Engineer: The target is a nucleotidyltransferase domain-containing protein from the TACK group.

Target sequence: MRRRSSNSVKIFYPRYDRDYIIETLKRKFKELGKKYNIKLAILFGSYATGKFTASSDIDILVVHDSKKRNLYRRLRIELNLMGIELHIYKINEYRRLKGRINKMIKGGVLLYSSDRL

Starting minibinder sequence: NKKKKEFYEKIIEYLKKMYLNGEDEEPLKKIVLRFMKILFPGFTEKDWEEFAKYPFEELIFILKQMVEKAFAQ

The predicted pose of the binder on its target:
Amino acid sequence: MRRRSSNSVKIFYPRYDRDYIIETLKRKFKELGKKYNIKLAILFGSYATGKFTASSDIDILVVHDSKKRNLYRRLRIELNLMGIELHIYKINEYRRLKGRINKMIKGGVLLYSSDRL
Amino acid sequence: NKKKKEFYEKIIEYLKKMYLNGEDEEPLKKIVLRFMKILFPGFTEKDWEEFAKYPFEELIFILKQMVEKAFAQ
């Protein structure tokens, strides 16, 4: 991934601690999960493994059955974090692609899972 | 002052609403960049070119931070 900022603009780029990101995302998806009918949210990639740099994306899988328009835009706005990379699938897409998705998120951190509630 | 801060906060919410309603991203980004330049005019042209590469959601985040810094008590 190419660095997107000069030294001057970096004063607005927060440096995220891994534990902070995980706890923040868990809290946010607890509310967003019900609002947007999210079935599964998983942090994966470098932030999940702990092998990230300041320029690394925060990779998040989101599986949903939402009726809302522009879910991608809505989630990015409501998550309100720099460097988020959303991988959004409808539940039917997830079921069809489960093998490939499970390889992608291997070793990921569970952020949210809908259950019977 | 608090009235000016509230003005910017209302502008931010309005721009977010337009974005969520499906408005074209690039005109919205130009508006965000204009407000960023008003609040922090000291950045170089190279810095503004760098800011312009960010997606709308990240520019809105940055604008919010600029508002907080500009009106900090």
């Amino acid at each position: 991934m190419r660095r997107r900022s000069s030294n001057s603009v970096k004063i607005f780029y927060p440096r995220y601690d891994r534990d902070y990101i995980i706890e923040t995302l868990k809290r946010k998806f607890k509310e967003l999960g019900k609002k947007y009918n999210i079935k599964l949210a998983i942090l994966f990639g470098s932030y999940a493994t702990g092998k990230f740099t300041a320029s690394s994306d925060i990779d998040i899988l989101v599986v949903h059955d939402s009726k809302k328009r522009n879910l991608y835009r809505r989630l990015r706005i409501e998550l309100n974090l720099m460097g988020i990379e959303l991988h959004i699938y409808k539940i039917n897409e997830y079921r069809r692609l489960k093998g490939r998705i499970n390889k992608m998120i291997k070793g990921g951190v569970l952020l949210y899972s809908s259950d019977r509630l | 002052n608090k009235k000016k801060k509230e003005f910017y906060e209302k502008i931010i919410e309005y721009l977010k609403k337009m974005y969520l309603n499906g408005e074209d991203e690039e005109p919205l980004k130009k508006i965000v960049l204009r407000f960023m330049k008003i609040l922090f005019p000291g950045f170089t042209e190279k810095d503004w070119e760098e800011f312009a590469k960010y997606p709308f959601e990240e520019l809105i985040f940055i604008l919010k931070q600029m508002v907080e810094k500009a009106f900090a008590q």

Analyst: All structures and binding outcomes here are computed, not measured.

Engineer: What happens to binding in the Y54→Q + E58→M mutant?

Analyst: It is predicted to go down. Binder Y54 rests against target Y13, while E58 forms a salt bridge with target R76 and hydrogen-bonds to the G83 backbone. The mutant has no reliable placement. Losing the ring, the charge or both could be responsible, and the starting design stays the running best.

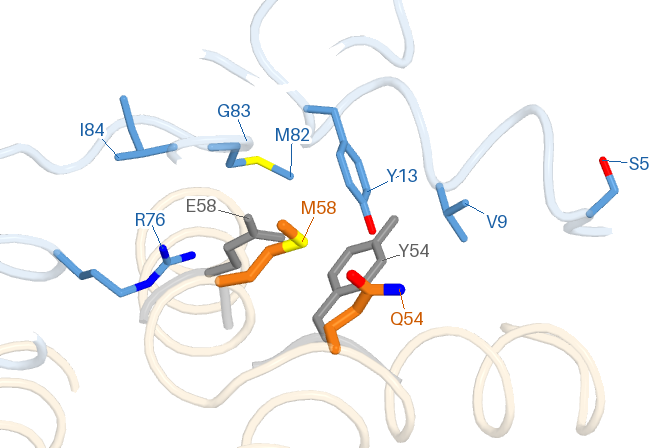
Y54→Q + E58→M near target Y13, R76 and G83, with old side chains gray, new ones orange and target residues blue. Only one of the repeated predictions is pictured each time, with dashes for its possible hydrogen bonds; the text counts only contacts that most of the models share.

Engineer: Can I order L20→D without worrying about losing binding?

Analyst: No, predicted binding drops sharply. L20, in the binder's first helix, lies against target R73, R74 and I77. With aspartate, no convincing complex forms. Despite the nearby arginines, this spot probably needs a nonpolar group to cover I77 and the arginines' hydrocarbon stems.

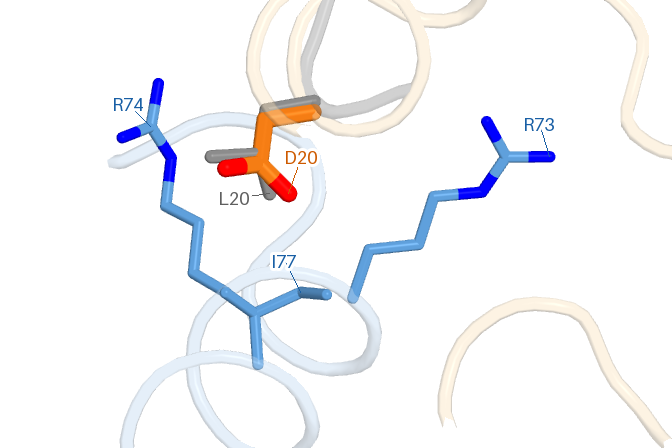
L20→D, overlaid on the earlier pose, beside target R73, R74 and I77.

Engineer: Can you tell me whether E23→L + E57→K damages the interface?

Analyst: Yes, predicted binding suffers badly, and the docking becomes uncertain. Binder E23 has a backbone hydrogen bond with target R73, and E57 a salt bridge with target R76. Lysine would put like charges together, a plausible cause, though this pair doesn't separate the two mutations.

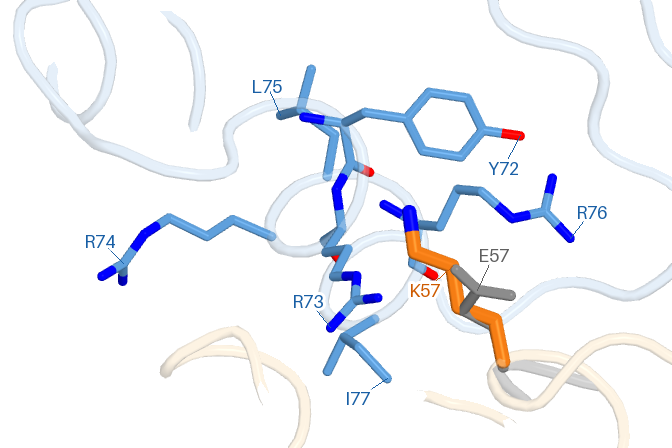
E57→K, overlaid on the earlier pose, near target R76 and I77.

Engineer: Say we engineer in N21→Q + F51→Q. Gain, loss or no real change?

Analyst: No real change is predicted. Binder N21 only grazes target N70. In the third helix, glutamine at 51 keeps the contact with target V9 and trades F12 for a hydrogen bond to Y13. Binder Q65 picks up F12, which may compensate. Neither mutation is kept.

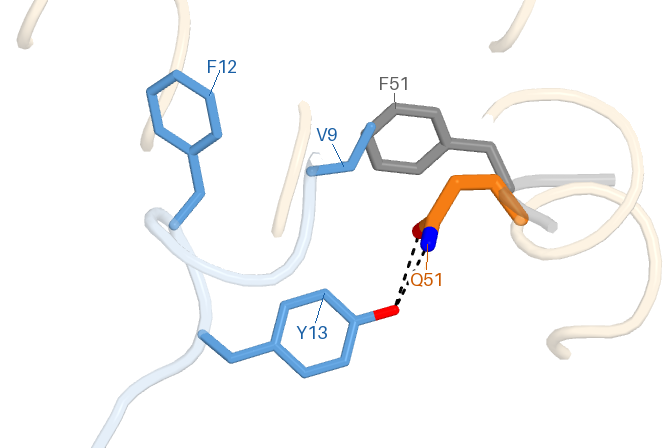
F51→Q beside target V9, F12 and Y13.

Engineer: Is N21→W + K64→H a stronger binder than the running best, or a weaker one?

Analyst: Neither; it is modelled as about equivalent, so it is set aside. Tryptophan brushes target N70 as lightly as asparagine does, and histidine loses a faint touch on target N80. Both positions seem peripheral.

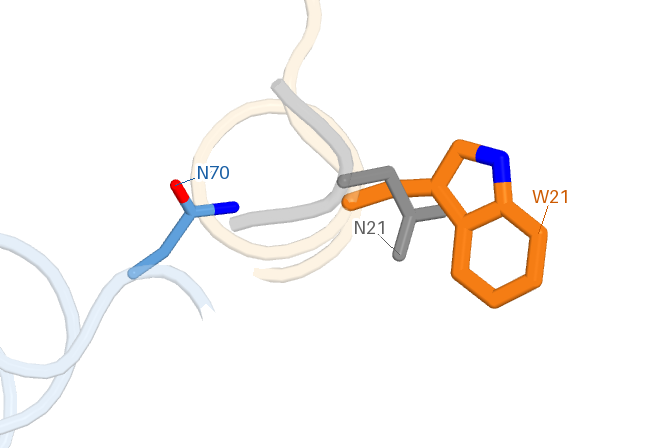
N21→W beside target N70.

Engineer: If you tried F61→L + K69→S, what would you anticipate?

Analyst: A predicted improvement, making this the running best. In the fourth helix, F61 touches target P14, N80 and M82. Leucine exchanges P14 for L81, and may fit that loop more comfortably than a rigid ring. Serine gives up K69's contact with target F12. Either mutation could supply the gain.

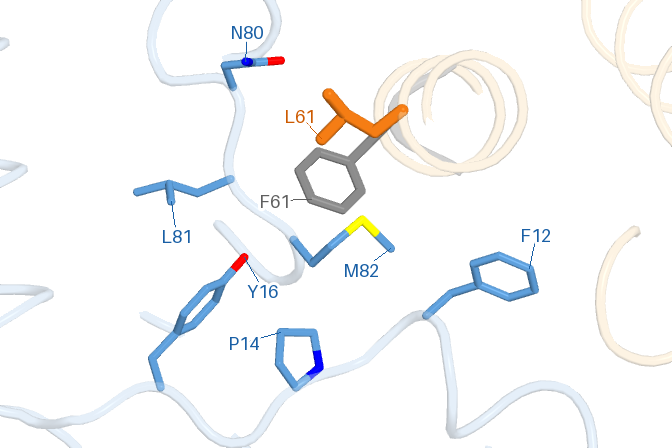
F61→L among target P14, N80, L81 and M82.

Engineer: What does E50→S + L61→N do to binding?

Analyst: It likely goes down, so the pair is dropped. Serine still reaches target V9, as glutamate does. Asparagine hydrogen-bonds to target N80 and keeps M82 but loses L81. My inference is that the polar bond doesn't repay the lost hydrophobic packing, although E50→S may contribute.

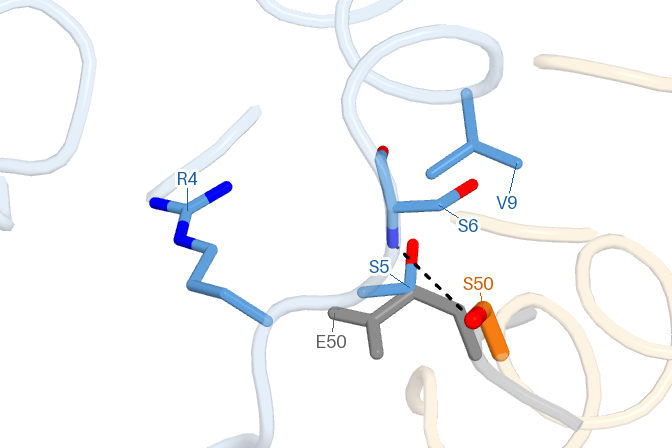
E50→S near target S6 and V9.

Engineer: Can I order Y19→W + N21→L without losing binding?

Analyst: No, a steep fall is predicted, with no dependable binding arrangement. Binder Y19 lies against target R73 and I77 and has a backbone hydrogen bond with R73. Since position 21 tolerates glutamine and tryptophan, I suspect the larger ring at 19 fits poorly.

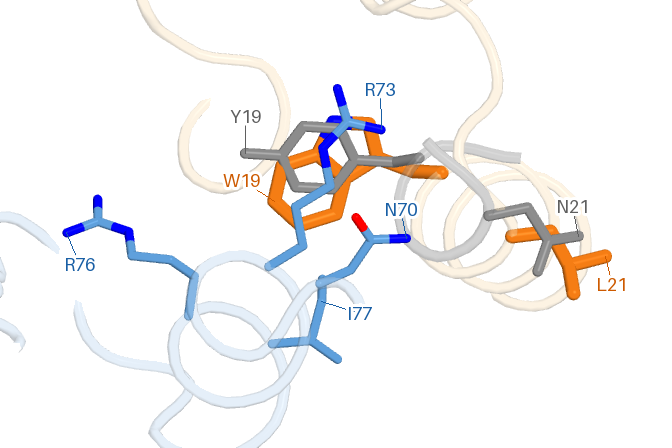
Y19→W + N21→L near target N70, R73 and I77.

Engineer: Does F40→Y + E58→D damage the interface?

Analyst: No, it is predicted to benefit binding and becomes the running best. Binder position 40 has no lasting target contact with either ring. In the previous best, E58 hydrogen-bonds to target Y13 and the G83 backbone but no longer pairs with R76. Aspartate keeps both bonds and restores that salt bridge. The shorter acid may sit better, though it isn't tested alone.

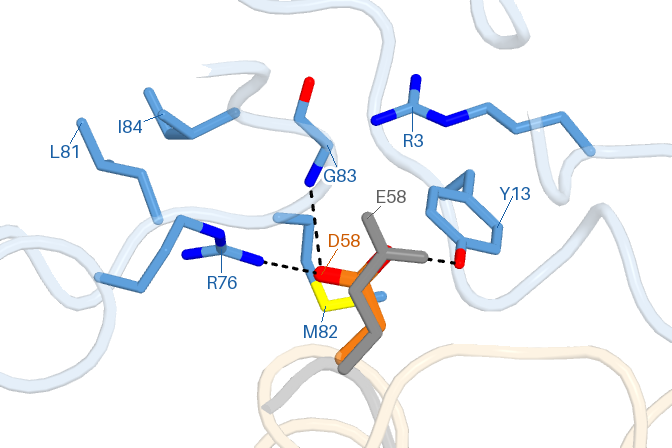
E58→D among target Y13, R76, M82 and G83.

Engineer: Say we introduce Y19→Q + E23→V. Gain, loss or no real change?

Analyst: A large predicted loss, and the binder finds no clear position. Both original residues have backbone hydrogen bonds with target R73. Glutamine removes the ring covering R73 and I77, while valine removes a nearby negative charge and could reshape the binder's loop. Either might undo this patch.

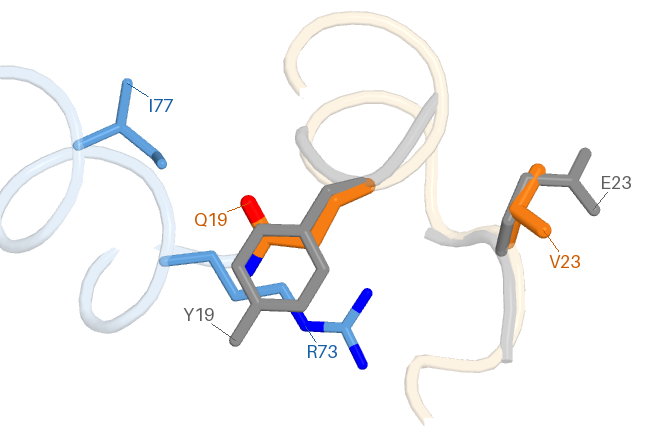
Y19→Q + E23→V, overlaid on the earlier pose, beside target R73 and I77.

Engineer: Which describes F51→W + K53→R, stronger or weaker than the running best?

Analyst: Neither; predicted binding is similar, and the running best stands. Tryptophan keeps target V9, loses F12 and hydrogen-bonds to Y13, while binder D58 loses its own bond to Y13. Arginine makes a new contact with target R3, but between like charges. These exchanges may cancel.

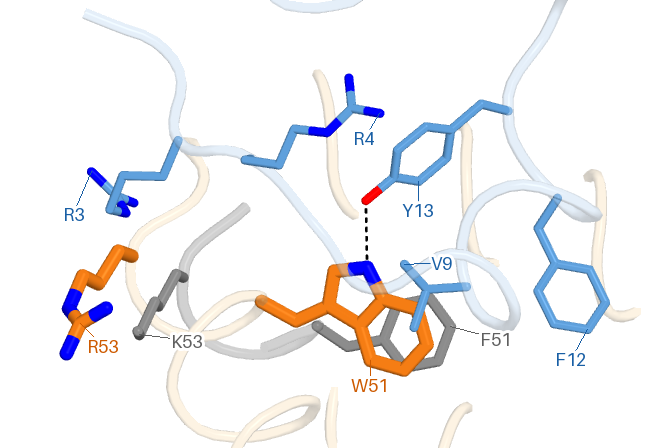
F51→W + K53→R near target R3, V9, F12 and Y13.

Engineer: What would you anticipate from E50→Y?

Analyst: Essentially no predicted change, so it isn't kept. Glutamate rests on target V9, whereas tyrosine just skims target S6. Other contacts shuffle, but this one appears dispensable.

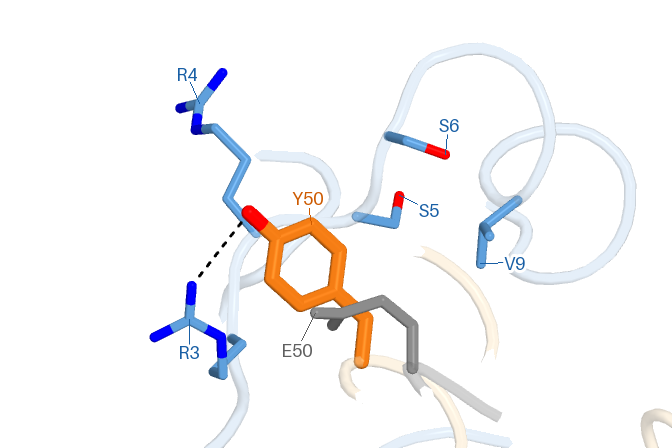
E50→Y near target S6 and V9.

Engineer: What happens to binding with E57→K alone?

Analyst: It is predicted to plunge, leaving no trustworthy pose. In the running best, E57 lies against target R76, now without a salt bridge. Repulsion between lysine and that arginine is the likely reason, and this mutation could by itself account for the E23→L + E57→K result.

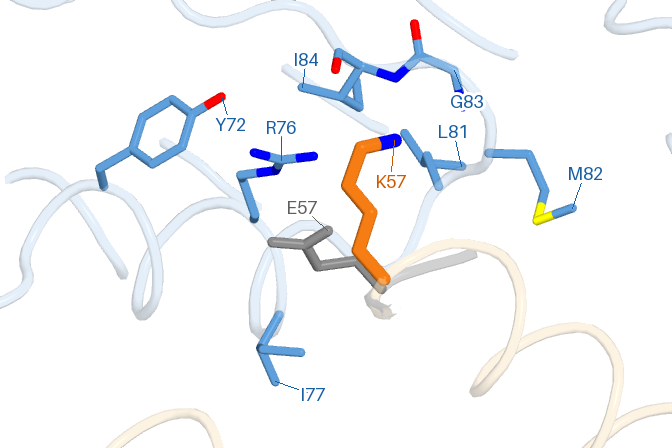
E57→K beside target R76 and I77.

Engineer: Is I62→V safe to order?

Analyst: Yes, predicted binding improves, and it joins the running best. Both side chains touch target F12 and M82, so the contacts don't explain the gain. Perhaps having one fewer carbon relieves crowding while keeping the patch hydrophobic.

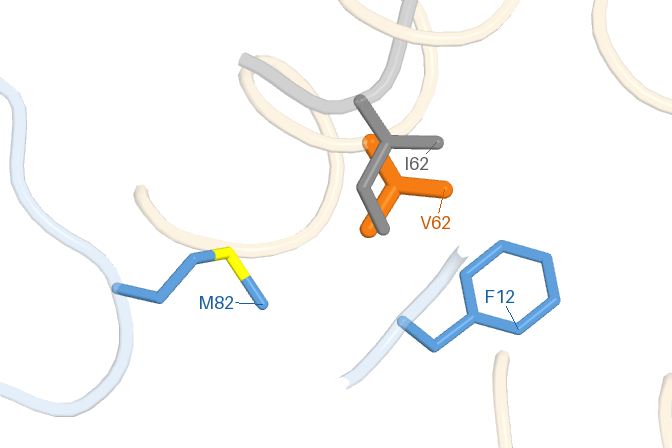
I62→V against target F12 and M82.

Engineer: Would E23→F + E57→K harm the interface?

Analyst: Yes, severely in the prediction, with no settled complex. Lysine again replaces the acid next to target R76. Because that alone is so damaging, we learn little about phenylalanine at binder position 23, beside target R73.

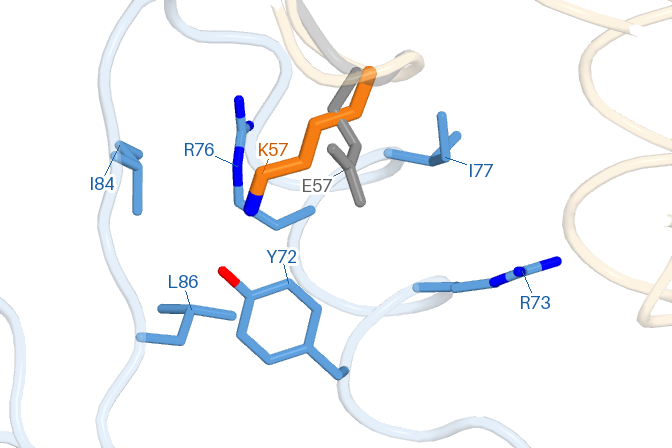
E57→K, overlaid on the earlier pose, near target R73, R76 and I77.

Engineer: Say we make L20→V + E57→A. Gain, loss or no real change?

Analyst: A predicted gain, and both are carried forward. Valine preserves leucine's contacts with target R73, R74 and I77 and the backbone hydrogen bond to N70. Alanine still touches target R76. The contacts don't show which mutation helps, but position 57 evidently needs no acid here, so lysine's problem is probably what it adds.

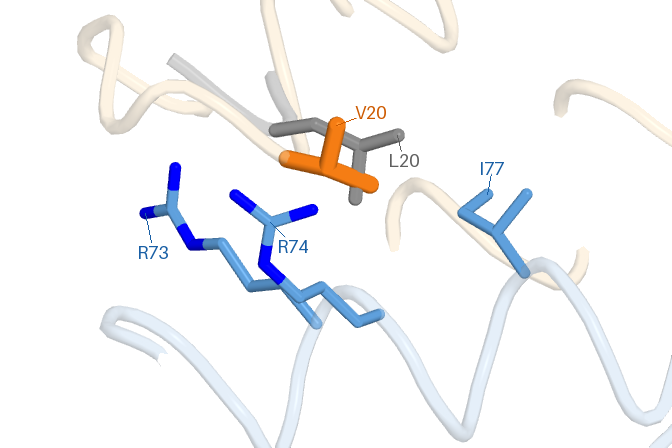
L20→V against target R73, R74 and I77.

Engineer: Is Y54→L + A57→E stronger or weaker than the running best?

Analyst: Much weaker by prediction, with no credible docking. Binder Y54 now hydrogen-bonds to the backbone of target V9 and lies against Y13 and M82. Leucine has neither its hydroxyl nor its ring. Glutamate beside target R76 is tolerated in earlier designs, so I suspect the tyrosine's loss, though the reversal at 57 may also cost something.

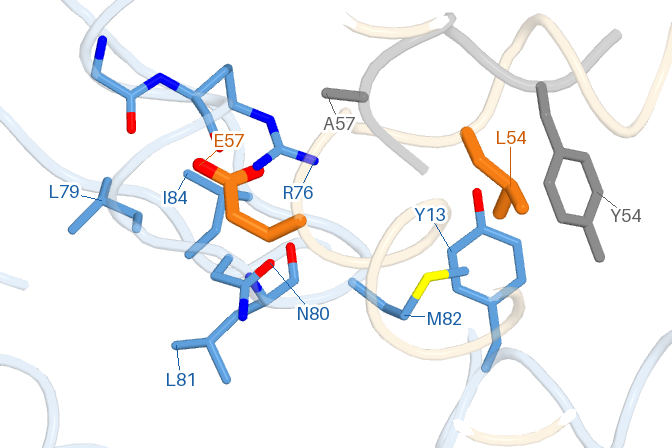
Y54→L + A57→E, overlaid on the earlier pose, near target Y13, R76 and M82.

Engineer: What outcome would you expect from Y19→D + V62→I?

Analyst: A large predicted decline, without a well-defined pose. Isoleucine restores the less favored residue against target F12 and M82, but earlier designs dock with it. The likelier main cause is aspartate, which replaces the ring over target R73 and I77 with a short, charged group.

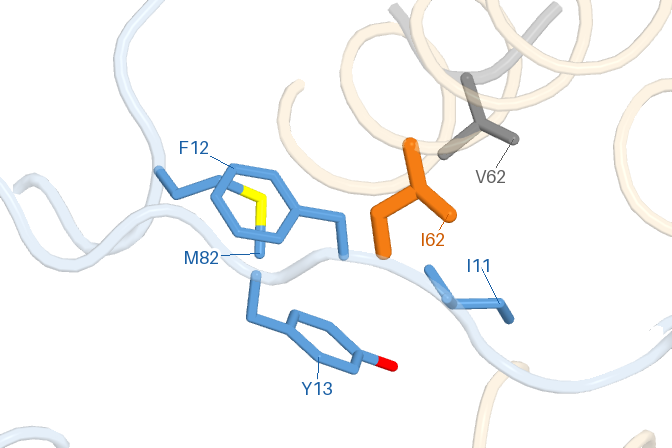
V62→I beside target F12 and M82.

Engineer: What happens to binding in the F56→L + D58→E mutant?

Analyst: It is predicted to go down. Leucine loses phenylalanine's contact with target I77, and binder V20 slips off target R73. Glutamate retains all of aspartate's contacts, including the salt bridge to target R76. That points toward lost packing at 56, although the longer acid could also fit less well.

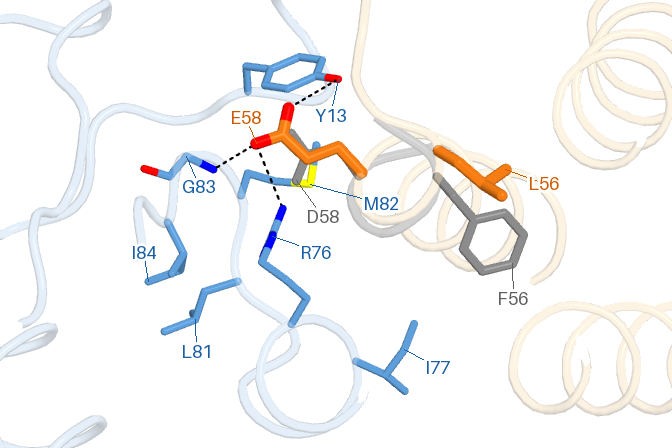
F56→L + D58→E near target Y13, R76, I77 and G83.

Engineer: Which design is best overall?

Analyst: The one carrying L20→V + F40→Y + E57→A + E58→D + F61→L + I62→V + K69→S. It has a confidently modelled interface and is predicted to bind far better than the starting design.

Final sequence: NKKKKEFYEKIIEYLKKMYVNGEDEEPLKKIVLRFMKILYPGFTEKDWEEFAKYPFADLILVLKQMVESAFAQ

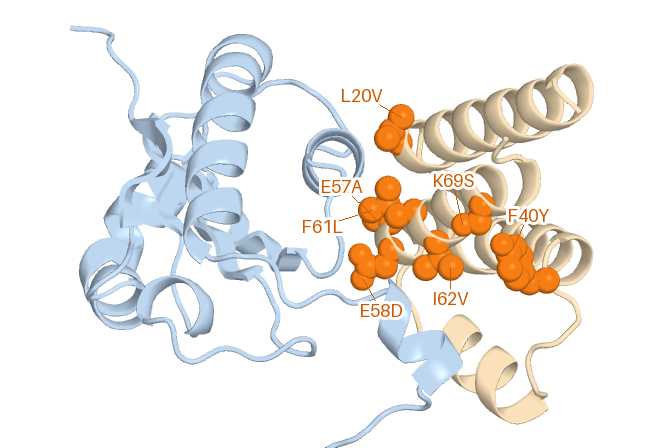
The final complex, with the target pale blue, the binder pale orange and side chains that differ from the start as orange spheres.

Engineer: What does this target want from a binder?

Analyst: The predictions favor nonpolar cover over the target helix bearing R73, R74 and I77, supplied by binder Y19, V20 and F56. They also favor compact hydrophobic residues on the neighboring surface: leucine at 61 against target L81 and M82, and valine at 62 against target F12 and M82.

Between these patches, they favor an acid at binder 58, with aspartate linking target R76, Y13 and G83, and tyrosine at 54, reaching target V9, Y13 and M82. Alanine suits binder 57, while 21, 50, 51, 53 and 64 appear more forgiving.

The clearest things to avoid are aspartate at binder 20 and lysine at 57, each predicted to be very damaging alone. Replacing Y19, Y54 or F56, or making 61 polar, also looks unfavorable, though that evidence comes from paired mutations.